Q: What is the target?

A: A two-component transcriptional regulator of the winged helix family from Candidatus Woesebacteria, possibly just one domain of it. The site spans helices and loops, with hydrophobic side chains among acidic ones.

Q: The target sequence is: MKKVLVVDDDPDLQKIYSEKLTASGYETLLAPDATQALYLAKNNKPDLILLDIMLPPGANGFDVYEELQKDDDLKNIPVIVFTNLDTEKDMAEQMGIKDYIIKAELTPAQIVERVKEKIGS

The starting binder, a nanobody, is: DVQLQASGGGSVQAGGSLRLSCVASQNLLYFYINGWYRQVPGSQRERVALIAASVGKYAGSVEGRFTISRDNAKNSIYLQMNNLKPEDSAVYYCRADGRTEYWGQGTQVTVSS

A model of the two together, with the target as the first chain:
């Protein structure tokens, strides 16, 4: 069973995406902040990470992404940035982020389809 | 409240160097993007440099001459300005973007021929 790590501090969004991903046959891991995101990624080696940039005080998603890229065991895990931050997509591209999705632009079902495109069922 | 204090401006001859500093009252990791802007009287404030994590992005007019950096232990953002030109003369403002934007008060840079 493929694993998806969802990094988002909004508990309502965590629930919505966890339910949709689980219904599609994925195991879901939930991190509300950067510390838990890095811990769960290291200990579980998920097949994909859904990463919000706008996280609670003390960390941000760009720093999480960069830490993932520094770890030889984690740098090859596909990351989809999924956030309400709708500016600076060109900064994300410069950092090597290939999948930058604005939450308001896609439905939960469409996000699940993006996950399937990246890692299959 | 988040406060940003910019400093390091001054007068320098063309070809010289200055290092601007911006100290935040909160941990820099609260901000997903930080940057420097500049403004000449009568003009709009223009973006000079941005930093996200360790990646910097620059305006074309300063690329290769300016370097933005971050020191999380000191809650500080820096702009190293080398090979300064008279057209670099402006008030420089630091900016931090979190859930809202914050601006420093600015520091004057004057480059003479």
């Amino acid at each position: 069973m493929k694993k998806v790590l969802v990094v988002d501090d909004d508990p309502d969004l965590q629930k919505i995406y966890s339910e949709k991903l689980t219904a599609s046959g994925y195991e879901t891991l939930l991190a509300p902040d950067a510390t838990q995101a890095l811990y769960l990624a290291k200990n579980n080696k998920p097949d994909l990470i859904l990463l919000d940039i706008m996280l609670p005080p003390g960390a941000n998603g760009f720093d999480v992404y960069e830490e993932l890229q520094k770890d030889d065991d984690l740098k090859n895990i596909p990351v989809i940035v999924f956030t309400n931050l709708d500016t600076e997509k060109d900064m994300a591209e410069q950092m090597g982020i290939k999948d930058y999705i604005i939450k308001a632009e896609l439905t939960p079902a469409q996000i699940v389809e993006r996950v399937k495109e990246k890692i299959g069922s | 409240d988040v406060q940003l204090q910019a400093s390091g401006g001054g007068s320098v001859q063309a070809g010289g160097s200055l290092r601007l500093s911006c100290v935040a009252s909160q941990n820099l990791l609260y901000f997903y993007i930080n940057g420097w802007y500049r403004q000449v009287p009568g003009s709009q404030r223009e973006r000079v440099a941005l930093i996200a994590a360790s990646v910097g992005k620059y305006a074309g007019s300063v690329e290769g001459r300016f370097t933005i950096s971050r020191d999380n232990a000191k809650n500080s953002i820096y702009l190293q300005m080398n090979n300064l030109k008279p057209e670099d003369s402006a008030v420089y403002y630091c900016r931090a973007d979190g859930r809202t934007e914050y601006w420093g008060q600015g520091t004057q840079v004057t480059v003479s021929s």

How should I read the answers?

A: All structures and binding effects are computed estimates, awaiting experimental confirmation. Numbering is sequential along each chain, without an antibody scheme. Each step is a replacement, or a pair, in the best binder so far, the incumbent.

Q: The first step is Ala53Arg in CDR2, where alanine rests against target Phe62, Asp63 and Glu66. Is predicted affinity enhanced?

A: No, greatly diminished. No reliable binding arrangement emerges. Despite the nearby acids, arginine is probably too bulky here.

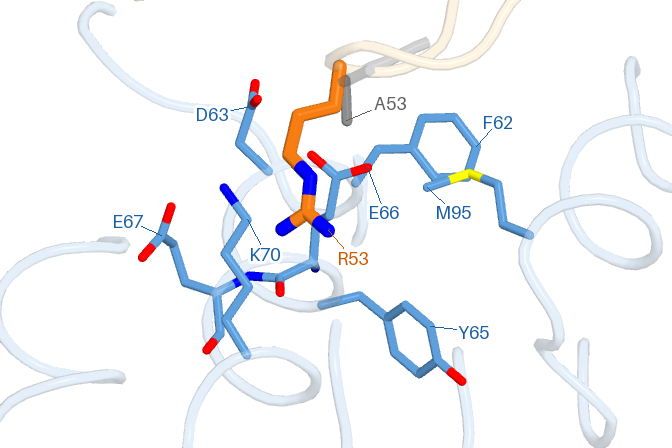
Ala53Arg overlaid on the starting pose near target Phe62, Asp63 and Glu66, with the old side chain gray, the new orange and target residues blue. Here and below, any dashes link polar atoms that lie close in one sampled model; the text goes by what most predictions agree on, which may be fewer bonds.

Q: Binder Ser54 hydrogen-bonds to target Glu66 through both backbone and side chain. Is Ser54Asn predicted to bind more strongly or more weakly?

A: Far more weakly, and its placement is uncertain. Asparagine can donate hydrogen bonds, but perhaps not with serine's short reach and geometry.

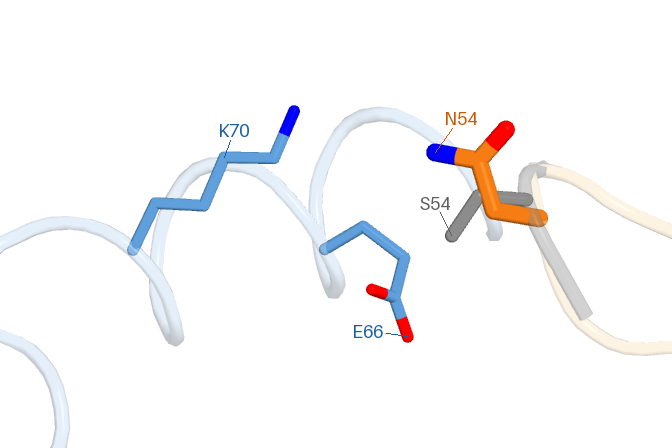
Ser54Asn with target Glu66 and Lys70.

Q: Should Ala53Ile, at the alanine touching target Phe62, Asp63 and Glu66, go into affinity maturation?

A: No, it is predicted to undermine binding severely. It finds no convincing fit, suggesting that uncharged bulk is unwelcome too.

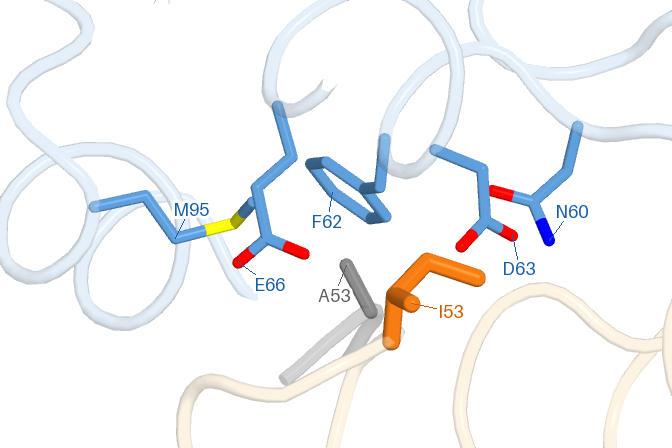
Ala53Ile overlaid on the starting pose beside target Phe62, Asp63 and Glu66.

Q: CDR2's Lys57 forms a salt bridge with target Asp90 and lies against Met91. Would the predictions tag Lys57Arg better, worse or a tie?

A: A tie. Arginine keeps both contacts and adds a hydrogen bond to target Gln94, while binder Ala53 loses touch with target Phe62. These changes may cancel out. The starting design stays the incumbent.

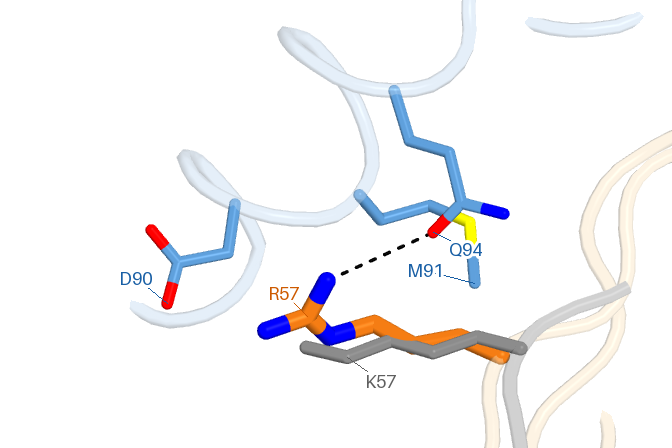
Lys57Arg with target Asp90, Met91 and Gln94.

Q: Tyr30Asn/Lys57Leu replaces that same lysine and a CDR1 tyrosine resting on target Pro57. Does it enhance modelled affinity?

A: Yes, and both replacements are carried forward. Asn30 only grazes the proline. Leu57 lies against target Asp90, Met91 and Gln94, and the binder's framework Arg47 gains a salt bridge to Asp90. Leucine may suit the methionine while arginine takes over the charge pairing, but neither replacement can be credited alone.

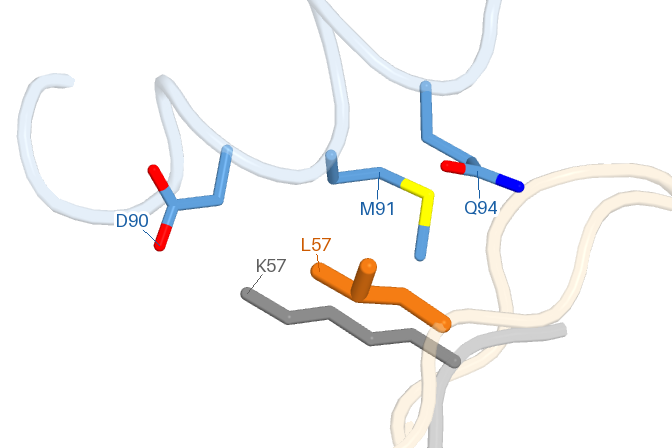
Lys57Leu with target Asp90, Met91 and Gln94.

Q: CDR2's Leu50 just brushes target Glu88 and Met91. Is Leu50Asp expected to be stronger or weaker than the incumbent?

A: Stronger, so it is kept. Yet the aspartate sits near the like charge of Glu88, and binder Arg47 loses its salt bridge to that glutamate. The contacts do not explain the gain.

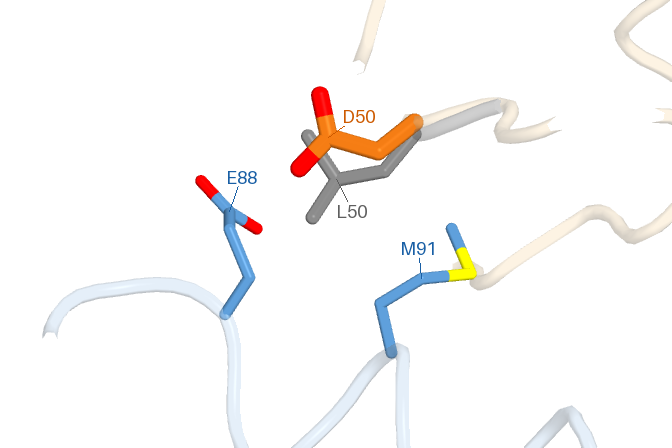
Leu50Asp with target Glu88 and Met91.

Q: Ser54Gly removes the hydroxyl that bonds to target Glu66. Does it belong in the maturation round?

A: No, predicted binding suffers badly, and no dependable complex forms. Glycine may also loosen the loop. Together with the asparagine result, this suggests a need for a short, precisely placed donor.

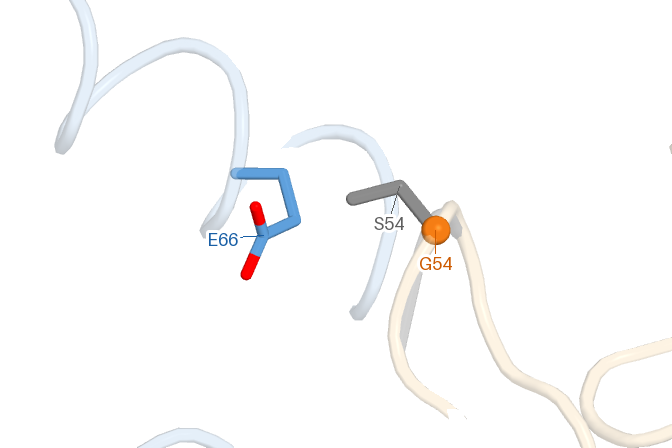
Ser54Gly with target Glu66.

Q: CDR2's Ala52 nestles against target Phe62 and Met91. Better, worse or tie for Ala52Phe?

A: Predicted much worse, with no trustworthy docking. The neighbors are hydrophobic, but there is probably no room for a ring.

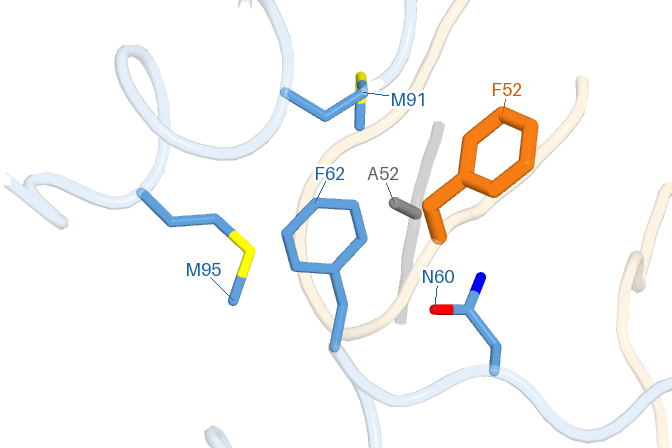
Ala52Phe with target Asn60, Phe62, Met91 and Met95.

Q: CDR1's Asn34 makes no lasting contact with the target. Does Asn34Met raise computed affinity?

A: Yes, and it joins the incumbent. Methionine makes no persistent contact either, although binder Ala53 regains contact with target Asp63. Any benefit is presumably indirect, perhaps through firmer packing within the nanobody.

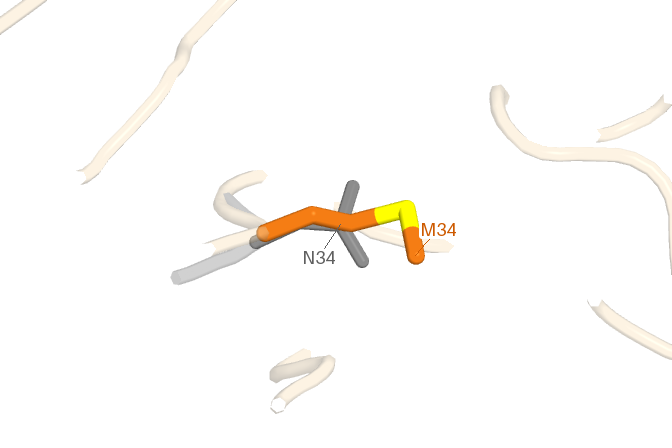
Asn34Met, with no target residue close enough to draw.

Q: Binder Ala53 now touches target Asp63 and Glu66. Is Ala53Thr a stronger or weaker binder in the predictions?

A: A much weaker one. Threonine keeps those contacts, reaches target Phe62 and hydrogen-bonds to Glu66, so the contacts alone do not explain the loss. Even a small branch may strain this close fit.

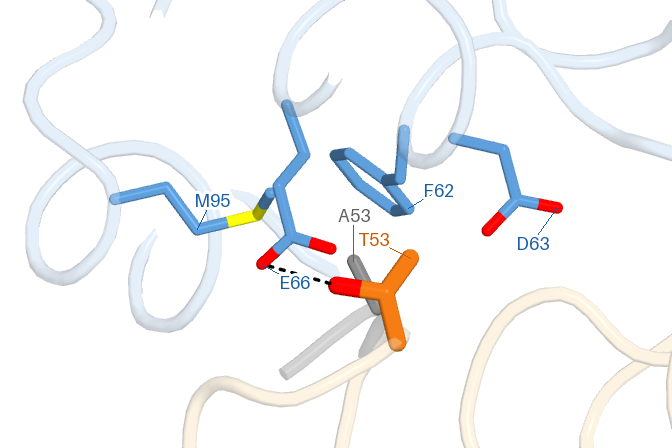
Ala53Thr with target Phe62, Asp63, Glu66 and Met95.

Q: Ala53Arg comes up again, now in this incumbent, where alanine meets target Asp63 and Glu66. Should it go forward?

A: No, it is expected to harm binding greatly. Arginine touches Glu66 and pairs with target Glu67, but approaches the positive target Lys70. Binder Arg47 regains target Asp90, while binder Ser54 loses its backbone bond to Glu66 and binder Arg70 its salt bridge to Asp63. As with isoleucine and threonine, extra size seems the likely problem.

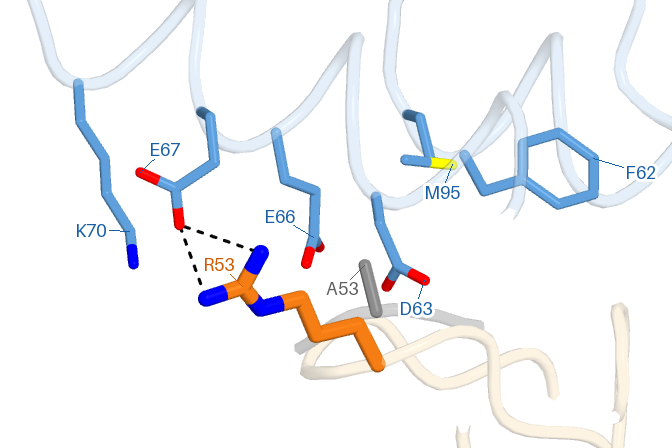
Ala53Arg with target Asp63, Glu66, Glu67 and Lys70.

Q: Binder Phe31 makes a backbone hydrogen bond to target Asn60, and binder Ile51 grazes target Met91. Which tag fits Phe31Asn/Ile51Tyr?

A: Worse, by a wide predicted margin, with no settled position on the target. Losing one ring or adding the other could distort the loops, but the effects cannot be separated.

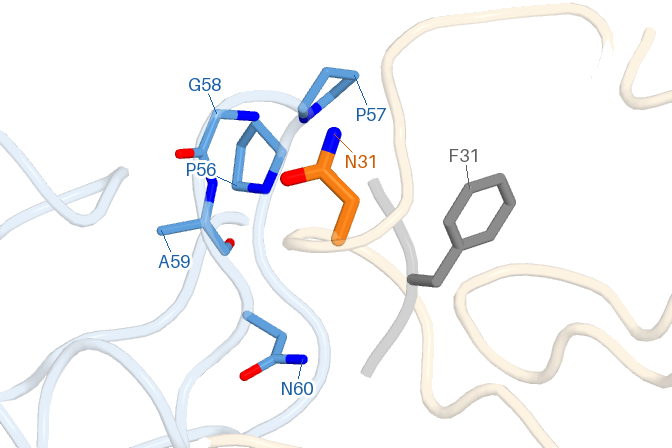
Phe31Asn beside the target loop from Pro56 to Asn60.

Q: CDR1's Tyr32 lies among target Ile53, Met54, Asn60, Phe62, Leu85 and Glu88. Does Tyr32Arg improve predicted affinity?

A: No, it falls sharply. Arginine keeps most of those neighbors, gaining a salt bridge to Glu88 and a backbone bond to Asn60, but loses Phe62. Elsewhere, binder Arg47 pairs with target Asp90, and binder Arg99 lets go of target Asp9. This largely hydrophobic pocket probably prefers a ring to a charge.

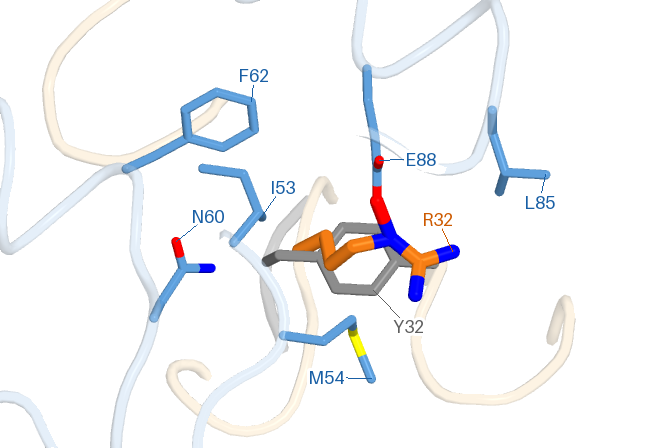
Tyr32Arg with target Ile53, Met54, Asn60, Phe62, Leu85 and Glu88.

Q: Next door, binder Ile33 touches target Glu88 and Met91. Is Ile33Val modelled as stronger or weaker?

A: Stronger, making it the new incumbent. Valine keeps both contacts and adds target Phe62. Binder Arg47 pairs with target Asp90, the binder's Gly56 backbone bonds to target Gln94, and CDR3's Asp97 bonds to target Thr87. Trimming one carbon may let the surfaces settle closer.

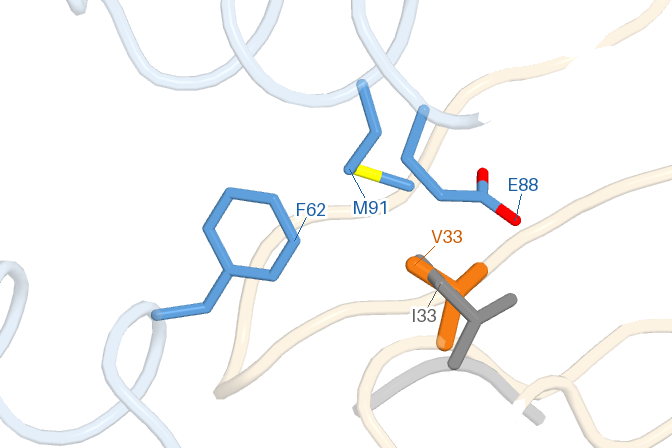
Ile33Val with target Phe62, Glu88 and Met91.

Q: Binder Leu29 rests on target Gly58 and Asp63, and binder Ala52 on target Phe62 and Met91. Is Leu29Phe/Ala52Gly worth taking into maturation?

A: No, computed binding drops steeply and the pose is unresolved. The ring may crowd the target loop, or glycine may leave a gap; either or both could be responsible.

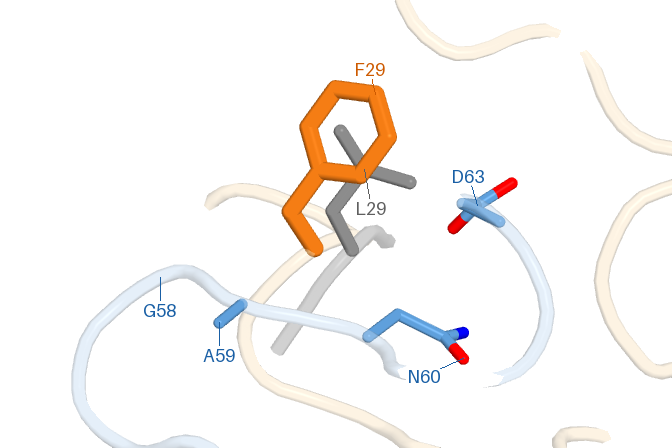
Leu29Phe with target Gly58, Ala59, Asn60 and Asp63.

Q: Binder Asn30 now touches target Pro57 and hydrogen-bonds to the backbone of target Gly58. How do the predictions tag Asn30Lys?

A: Worse. Lysine holds no steady contact, probably because it is too long and flexible to reproduce that bond. Asparagine stays.

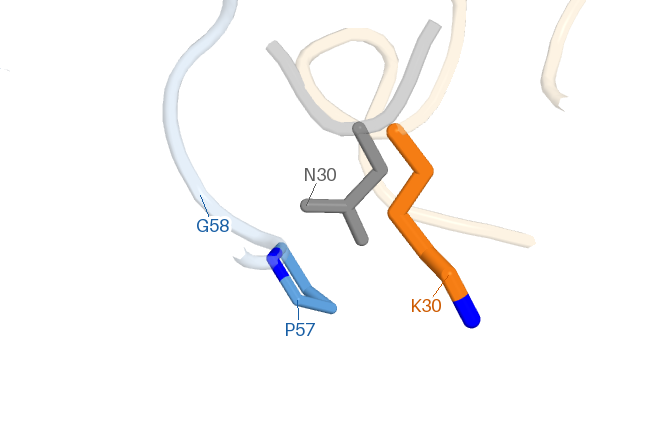
Asn30Lys with target Pro57 and Gly58.

Q: Which design is best overall?

A: The one carrying Tyr30Asn/Ile33Val/Asn34Met/Leu50Asp/Lys57Leu. It is predicted to bind far better than the start, with a confidently modelled interface.

Its sequence is: DVQLQASGGGSVQAGGSLRLSCVASQNLLNFYVMGWYRQVPGSQRERVADIAASVGLYAGSVEGRFTISRDNAKNSIYLQMNNLKPEDSAVYYCRADGRTEYWGQGTQVTVSS

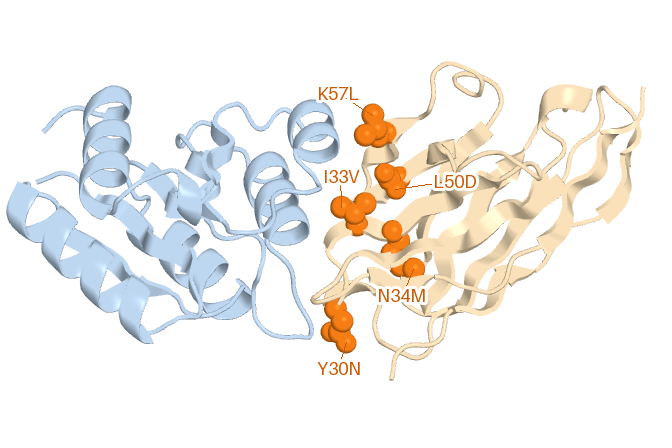
The whole final complex, with the target pale blue, the binder pale orange and side chains that differ from the start as orange spheres.

Q: What does this target want from a binder?

A: The predictions favor a close fit around target Phe62 and Met91, using the binder's aromatic Tyr32, compact Val33 and small Ala52 and Ala53. At the edges, they favor binder Ser54 bonding to target Glu66 and binder Asn30 to the target's Gly58 backbone. Binder Leu57 covers target Met91, though its benefit is seen only together with Asn30.

Binder Arg47, Arg70 and Arg95 pair with target Asp90, Asp63 and Glu88, respectively, although no step tests them directly. Binder Met34 and Asp50 are also favored, for reasons the contacts leave open.

In the binder, the predictions argue against enlarging Ala52 or Ala53, swapping Ser54 for glycine or asparagine, and putting arginine at 32 or lysine at 30. Acidic as the site is, no added positive charge tried here improves predicted binding, even when it makes a new salt bridge.